Mutational analysis of a minibinder against a cyanobacterial peptidyl-prolyl isomerase

The target was a peptidyl-prolyl cis-trans isomerase from Cyanophyceae, with the sequence: MKIRKSGWLSVVCVFLITTTTLFGCSSPEANSTPDNSSITQTSQPASSGSVNMDNYKPRLDGTAVVEMIIKGKPVTIEIDGNAAPVTAGNFVDLVERGFYNGLTFHRVVTEPQPFVAQGGDPQGRGTGGFVDPETKQSRYVPLEILLKDEKEPIYGKAIGQQATARTPIVALPHKRGAIAMARSQQPNSASSQFYFALSDINFLDGDYAVFGYVTKGMEVIDTIKQGDKIDSAKVISGAENLKK

The starting design was a 69-residue helical minibinder: MKKFDPEKFLKEAREAMEKSPEKAKEIFEEYVFLAKRQIRESGQEISLFDVLGELFQIMITVEREYAAQ

The predicted pose of the binder on its target:
């Protein structure tokens, strides 16, 4: 008995572009959005495409290897701080804090075909992120995209959505086994949520930040179901490359 | 000018697949571009991730139908 309705295809047919809500801040009078309004004046990049992030912390200067235990089985992930220093640094910092331990994969899309397994929300429903216990503020990660053969990432810009670009050629493409940061429609809204690519989904390149790849245990990731937990996550090498 | 339309994409992808898998892939990439552009130009809060995921799942369905012939 599987009530896996082909609802994905049905949902596609029903989903016209009619769900247009939750822009929040579009109405001017009250800063009625929860945590975001209290920090808006410090979180904006100075300018698009030329923001200097060399002093941003946390950052990963080099590589790290993370081991996740999922469903009692190990998964090994290589984290690329050379191509994605800010995104990788944020992820490795959260792993070292034990932040991901016990969190769930709250959104797993495998029907009709494997797409993503998304998790890392402490609230377990896709709306939460990391609140720094020292500052009591949400920590966000700017969108970080390194183009192939470029030296520095572009920050704060969904370059795949640019009018003149087709899918850009990036240094870290969304091949099967990629790990990438989830975000809202706002480019600088990533925090703690991430997803694994279950297929080659390169059409996301330039719009979502890949920061590493699964090197062992992809078959475990293929078995993830919604509600499954990250039993533990730890940095097994390269922790010295994290700069706080 | 083409509008993003999942049902129209399905029909065009099926027609292109009858010619070749490469032609169907070209149609898919065209619709990915159109969806990205339409979402950006609309200014609406539409999940790019969800829309592109929908296009992907449609394309896989077309590929499976073709392989089953």
């Amino acid at each position: 008995m599987k009530i896996r309705k082909s609802g994905w295809l049905s949902v596609v047919c029903v989903f016209l572009i009619t769900t247009t809500t939750l822009f929040g801040c579009s109405s001017p009078e009250a800063n009625s959005t929860p945590d975001n309004s209290s920090i808006t004046q410090t979180s904006q990049p100075a300018s698009s495409g030329s923001v200097n992030m060399d002093n941003y912390k946390p950052r990963l200067d080099g590589t790290a290897v993370v081991e996740m235990i999922i469903k009692g089985k190990p998964v090994t992930i290589e984290i690329d701080g050379n191509a994605a220093p800010v995104t990788a640094g944020n992820f490795v910092d959260l792993v070292e804090r034990g932040f991901y331990n016990g969190l769930t994969f709250h959104r797993v899309v495998t029907e009709p075909q494997p797409f993503v397994a998304q998790g890392g929300d402490p609230q377990g429903r896709g709306t939460g992120g990391f609140v720094d216990p020292e500052t009591k503020q949400s920590r966000y990660v700017p969108l970080e995209i390194l183009l192939k053969d470029e030296k520095e990432p572009i920050y704060g810009k969904a370059i795949g959505q640019q009018a003149t670009a087709r899918t850009p050629i990036v240094a870290l493409p969304h091949k099967r086994g990629a790990i990438a940061m989830a975000r809202s429609q706002q480019p600088n809204s990533a925090s703690s949520q991430f997803y694994f690519a279950l297929s080659d989904i390169n059409f996301l390149d330039g719009d979502y930040a890949v920061f590493g790849y699964v090197t062992k245990g992809m078959e475990v990731i293929d078995t993830i179901k919604q509600g499954d937990k990250i039993d533990s996550a730890k940095v097994i090498s390269g922790a010295e490359n994290l700069k706080k | 000018m083409k509008k993003f339309d999942p049902e129209k994409f399905l029909k065009e992808a099926r027609e292109a697949m009858e010619k070749s898998p490469e032609k169907a892939k070209e149609i898919f990439e065209e619709y990915v571009f159109l969806a990205k552009r339409q979402i950006r130009e609309s200014g609406q809060e539409i999940s790019l991730f969800d829309v592109l995921g929908e296009l992907f799942q449609i394309m896989i369905t077309v590929e499976r139908e073709y392989a089953a012939q």

None of the binders was made or assayed, and all structures and binding effects described here were computed.

In the starting model, helices 2 and 3 of the binder covered a site built from strands, loops and short helical stretches of the target. Binder Phe49 sat in a pocket lined by target Arg107, Phe115, Val116, Tyr195, Leu204 and Tyr208, while binder Phe28, Val32, Leu52 and Phe56 gathered around target Phe203. Salt bridges joined binder Lys36 to target Asp207 and binder Asp50 to target Arg107. On the flanks, helix 2 met the target stretch from Gly160 to Arg166, and helix 3 met the target loop carrying Pro112 and Gln113. All mutations were in the binder, and each mutant was derived from and compared with the best design so far.

1. Q57W, in helix 3, had a negative predicted effect. Binder Gln57 had rested against target Pro112 and Gln113 and formed a hydrogen bond to the Gln113 backbone. Tryptophan kept only the Pro112 contact, and the binder shifted on the target. The rigid indole was probably a poor substitute for a flexible amide able to reach the loop backbone. Gln57 was retained.

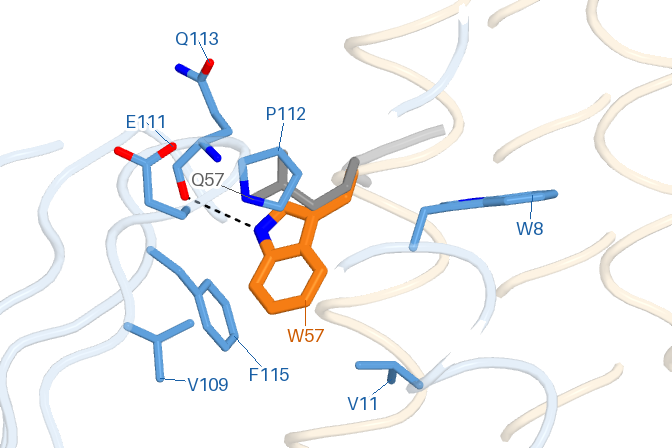
Q57W near target Pro112, Gln113 and Phe115, with the old side chain in gray, the new one in orange and target residues in blue. In every panel, a dashed line is a polar contact in that particular model; only those that persist from model to model count as bonds in the text.

2. The predicted effect of I46V, in the loop between helices 2 and 3, was neutral. Binder Ile46 only grazed target Gln185, and valine made similarly marginal contact with target Thr19 and Gln185. With so little packing at stake, shortening the side chain by one carbon apparently mattered little. The mutation was not kept.

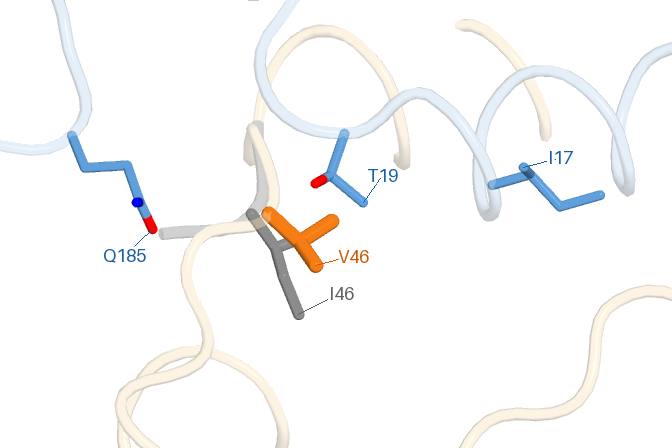
I46V with target Ile17, Thr19 and Gln185.

3. For E29W+F49Y, in helices 2 and 3, the predicted effect was strongly negative. Binder Glu29 had no stable contact with the target, whereas binder Phe49 filled the pocket and bonded through its backbone to target Tyr208. The mutant could not be placed reliably on the target, so its contacts were unknown. Forcing a hydroxyl into a largely nonpolar pocket was a plausible cause, but the tryptophan may also have contributed. Both mutations were discarded.

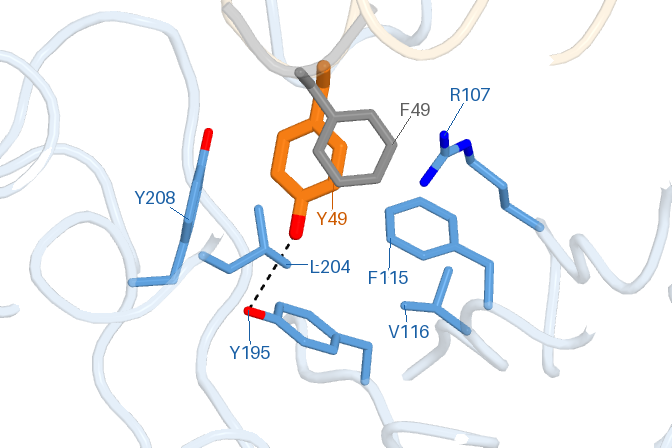
F49Y among target Arg107, Phe115, Val116, Tyr195, Leu204 and Tyr208.

4. E30L, in helix 2, was neutral in its predicted effect. Neither glutamate nor leucine engaged the target consistently, which suggested that the added hydrophobic surface had nothing to pack against across the interface. The starting design remained the best design so far.

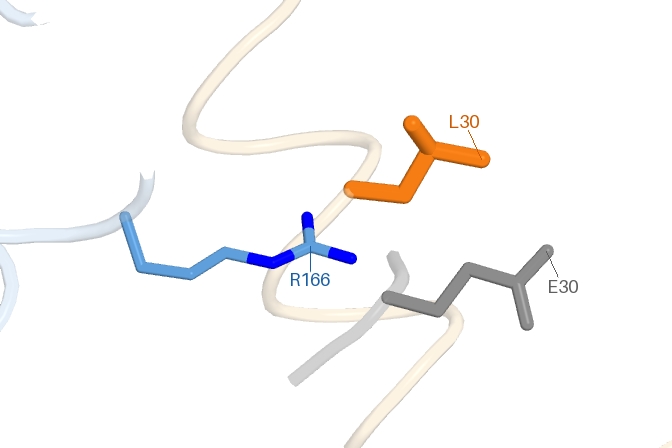
E30L shown with target Arg166.

5. The helix 3 pair L52F+R64L produced a large negative predicted effect. Binder Leu52 had nestled against target Phe203 and Leu204, and binder Arg64 had donated a hydrogen bond to the backbone of target Pro112. No dependable binding mode emerged for the mutant. A phenyl ring may have crowded the hydrophobic patch, and a leucine side chain at position 64 could not supply the hydrogen bond, but the two effects were not separable. Neither mutation was carried forward.

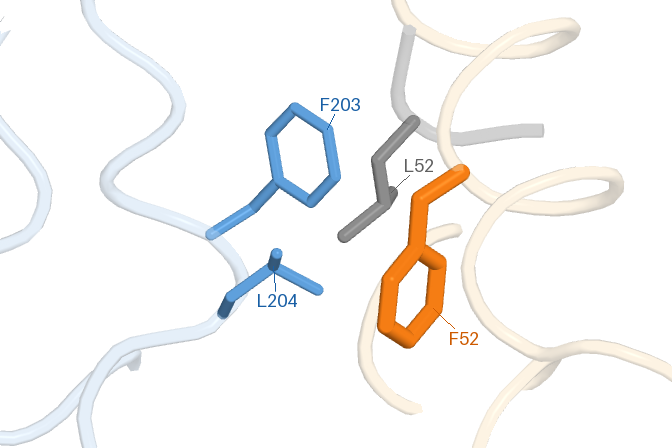
L52F beside target Phe203 and Leu204.

6. With E45M+Q57L, in the loop and helix 3, the predicted effect was negative. Binder residue 45 brushed target Gln185 both before and after. Binder Leu57 still lay against target Pro112 and Gln113 and also reached target Leu16, but it lacked the hydrogen bond to the Gln113 backbone. As the binder moved, its Leu10 met target Leu9, its Glu54 left target Phe15, and its Arg64 lost the bond to target Pro112. Together with Q57W, this suggested that the target loop favored a polar partner over packing alone, although a contribution from E45M could not be excluded. The pair was dropped.

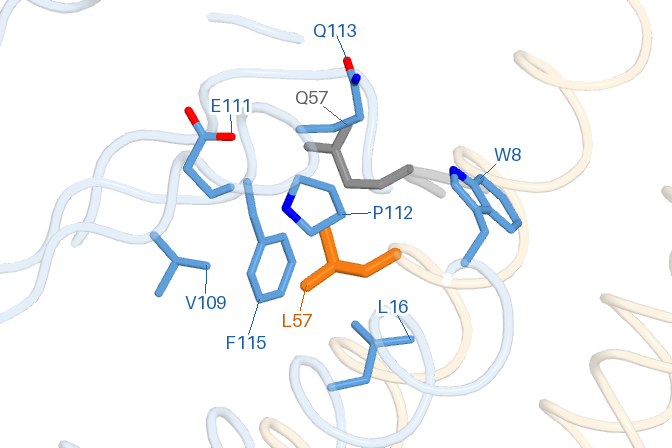
Q57L with target Leu16, Pro112, Gln113 and Phe115.

7. L52R+I60V, both in helix 3, had a strongly negative predicted effect. Binder Leu52 had contacted target Phe203 and Leu204, and binder Ile60 had leaned on target Gln113, but the mutant's position was too uncertain to assign new contacts. Burying a charge against nonpolar side chains seemed a likelier cause than trimming isoleucine to valine. However, position 52 had again been changed alongside another residue, so its role was only inferred. The starting design was kept.

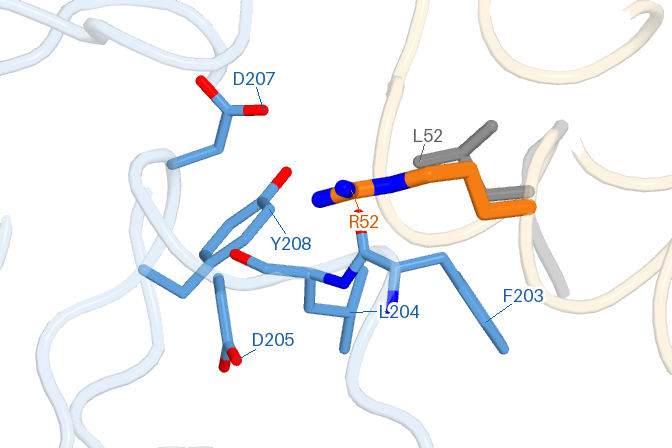
L52R, with the mutant laid onto the earlier design's pose, near target Phe203, Leu204, Asp207 and Tyr208.

8. The predicted effect of F33L, in helix 2, was positive. Binder Phe33 had packed against target Arg166, whereas leucine contacted both Ala165 and Arg166 of that loop. The binder also repositioned, bringing its Glu54 against target Leu16. The smaller, branched side chain may have followed the contour of the loop more closely than a flat ring. This mutant became the best design so far.

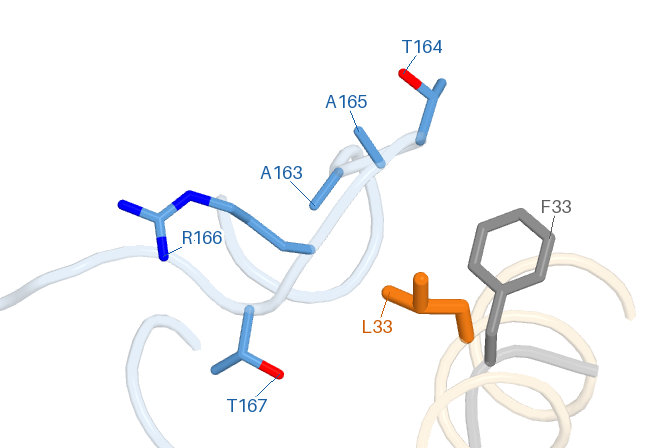
F33L beside the target loop from Ala163 to Thr167.

9. For E7D+K36R, in helices 1 and 2, the predicted effect was large and negative. Binder residue 7 scarcely reached target Leu9 in either form. Binder Lys36 had lain along target Gly160 and Gln161, bonded to the backbone of target Phe203 and paired with target Asp207. In a shifted pose, arginine preserved all of these interactions and added hydrogen bonds to target Thr167 and the Gly160 backbone. The contacts therefore did not explain the result. The bulkier guanidinium group or the weaker helix propensity of aspartate may have been responsible, and both mutations were rejected.

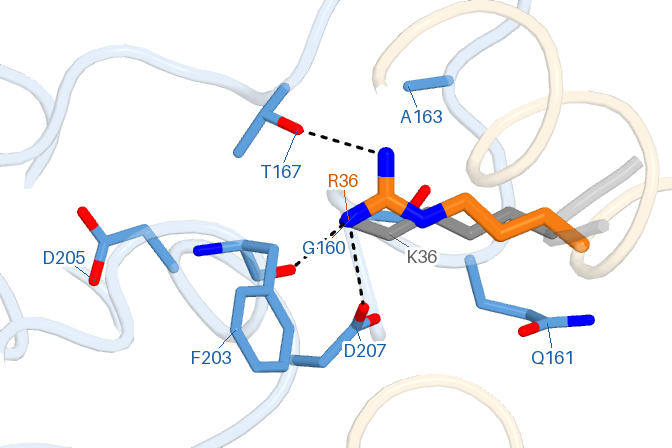
K36R among target Gly160, Gln161, Thr167, Phe203 and Asp207.

10. R40K, late in helix 2, gave a neutral predicted effect. Binder Arg40 had formed a hydrogen bond to the backbone of target Gln161, while lysine only skimmed target Gln161 and Gln162 in an altered pose. That bond thus appeared dispensable. The F33L mutant remained the best design so far.

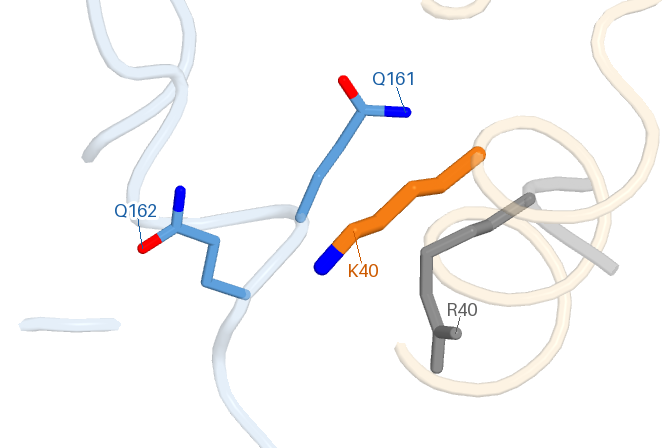
R40K next to target Gln161 and Gln162.

11. A strongly negative predicted effect followed L33P, in helix 2. The packing of binder Leu33 against target Ala165 and Arg166 gave way to glancing contacts with target Ala163, Thr164 and Ala165, and the binder was displaced. Proline lacks the backbone amide hydrogen needed within a helix, so it may also have distorted the segment carrying binder Val32 and Lys36. Leu33 stayed.

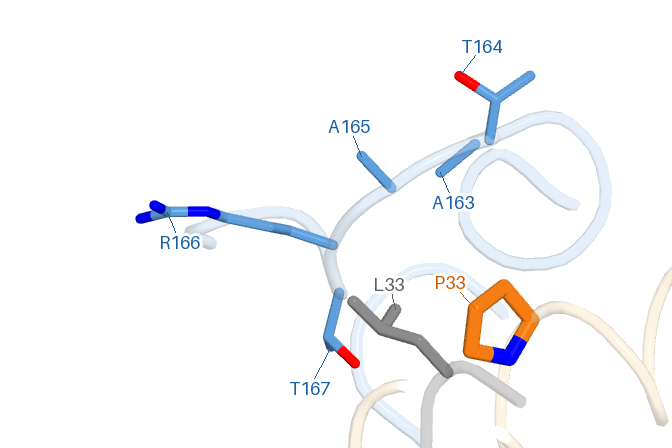
L33P with target Ala163, Thr164, Ala165 and Arg166.

12. G53E+F56Y, on adjacent turns of helix 3, had a positive predicted effect. Binder Gly53 had made only faint contact with target Phe115 and Phe203. Glutamate formed a salt bridge with target Arg107 and packed against target Val109 and Phe115. Binder Tyr56 kept the phenylalanine's contacts with target Phe115, Ile201 and Phe203 and added target Gln113. The pose adjusted, with the backbone of binder Lys36 bonding to target Gln161 and binder Leu48 meeting target Tyr208. Filling the space beside a positive charge with an acid and extending the ring toward a polar loop could both have helped, and neither was isolated. Both were carried forward with F33L.

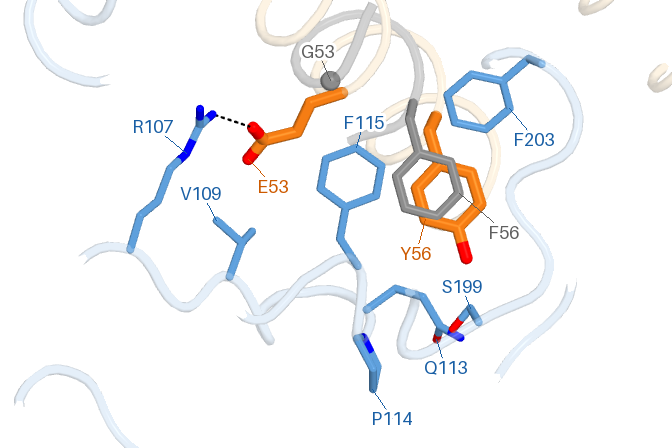
G53E+F56Y with target Arg107, Val109, Gln113, Phe115 and Phe203.

13. The predicted effect of Y56L, in helix 3, was strongly negative. Leucine still touched target Phe115 and Phe203 but lost the tyrosine's contacts with target Gln113 and Ile201. The binder shifted, losing the backbone hydrogen bonds from its Lys36 to target Gln161 and its Ile46 to target Gln185, as well as the contact of its Leu48 with target Tyr208. New packing of binder Glu45 against target Gln185 and binder Ile60 against target Pro112 evidently did not compensate. An aromatic ring seemed necessary to span this surface, and Tyr56 was retained.

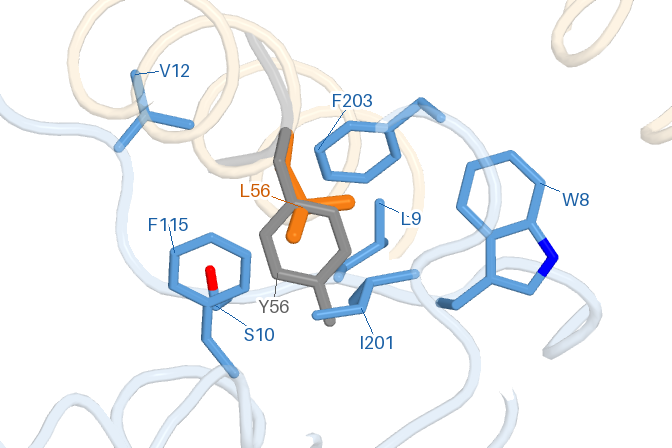
Y56L, with the old binder laid onto the new pose, near target Phe115, Ile201 and Phe203.

14. For R40P, in helix 2, the predicted effect was positive. Proline gave up the arginine's hydrogen bond to the backbone of target Gln161 but still packed against that residue. Binder Lys36 and Leu48 lost their contacts with target Gln161, while Lys36 gained packing against target Gly160 and Asp207 and a hydrogen bond to the backbone of target Asp205. Since R40K had been neutral, removing the arginine was unlikely to be the whole explanation. Proline may have been tolerated near the end of the helix, unlike at position 33, and may have helped Lys36 settle. The mutant became the best design so far.

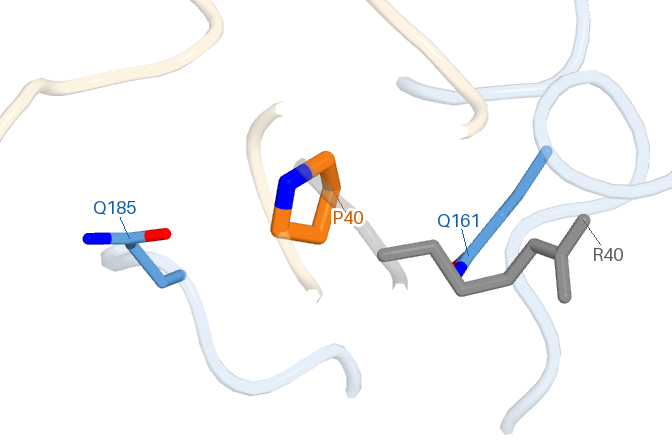
R40P, with the old binder laid onto the new pose, alongside target Gln161 and Gln185.

15. E41H, in helix 2, had a neutral predicted effect. Binder Glu41 had been hydrogen-bonded to target Gln161, which histidine hardly reached. A bond at the rim of the interface, where water competes for polar groups, probably contributed little. Glu41 was left in place.

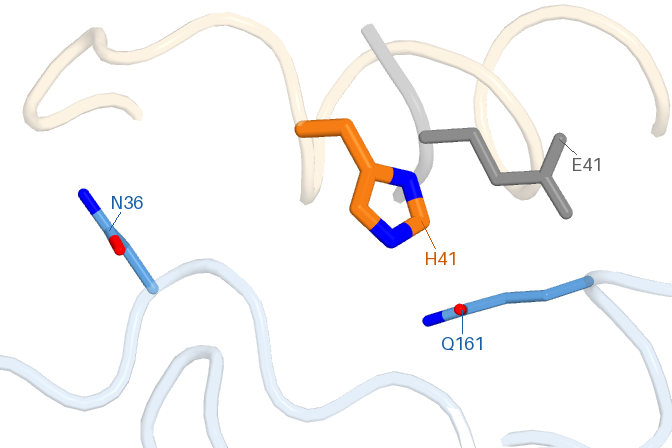
E41H with target Asn36 and Gln161.

16. When the loop mutation I46V was repeated in this background, its predicted effect was again neutral. Binder Ile46 now packed against target Phe15, whereas valine only grazed target Asn31, and binder Ile58 gained a contact with target Val11. These changes may have offset one another, or the contacts may have carried little weight. The mutation was not adopted.

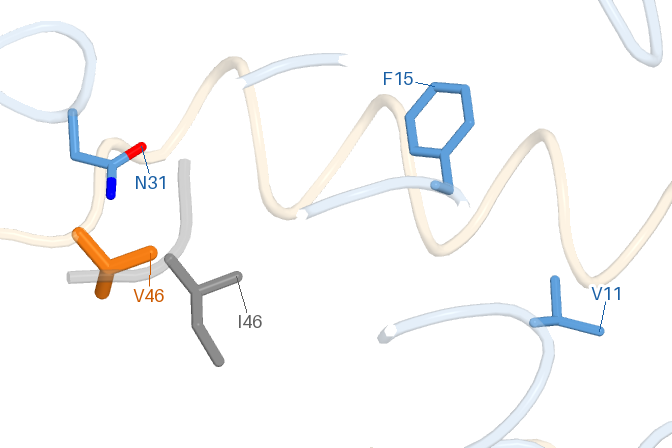
I46V with target Val11, Phe15 and Asn31.

The best design overall was mutant 14, which carried F33L+R40P+G53E+F56Y. Relative to the starting design, the predicted effect was strongly positive, and the interface was modelled with confidence.

Its sequence was: MKKFDPEKFLKEAREAMEKSPEKAKEIFEEYVLLAKRQIPESGQEISLFDVLEELYQIMITVEREYAAQ

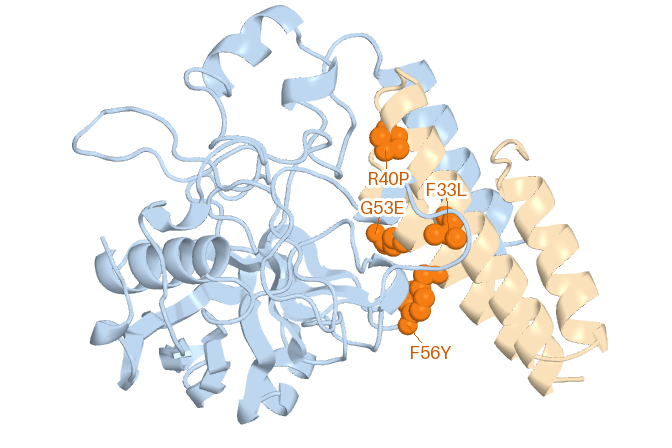
The whole final complex, with the target in pale blue, the binder in pale orange and the side chains that differ from the start as orange spheres.

Taken together, the predictions favored a hydrophobic center with closely fitted side chains. Binder Phe49 occupied the pocket between target Phe115 and Tyr208, while binder Phe28, Val32, Leu52 and an aromatic residue at position 56 enclosed target Phe203. Around this center, the favored design offered complementary charges, with Lys36 facing target Asp207 and with Asp50 and Glu53 facing target Arg107. On the flanks, the models preferred leucine at binder position 33 against target Ala165 and Arg166, proline at binder position 40 against target Gln161, and hydrogen-bond donors such as binder Gln57 and Arg64 for the backbone of target Gln113 and Pro112.

The predictions disfavored proline at binder position 33, leucine in place of the ring at 56, and hydrophobic replacements at 57. Tyrosine at 49, phenylalanine or arginine at 52, and arginine at 36 also appeared worth avoiding, although each was seen only in a double mutant. The substitutions tried at binder positions 30, 41 and 46 made little predicted difference, and contacts with the target's N-terminal segment varied so much between models that they offered a doubtful basis for design.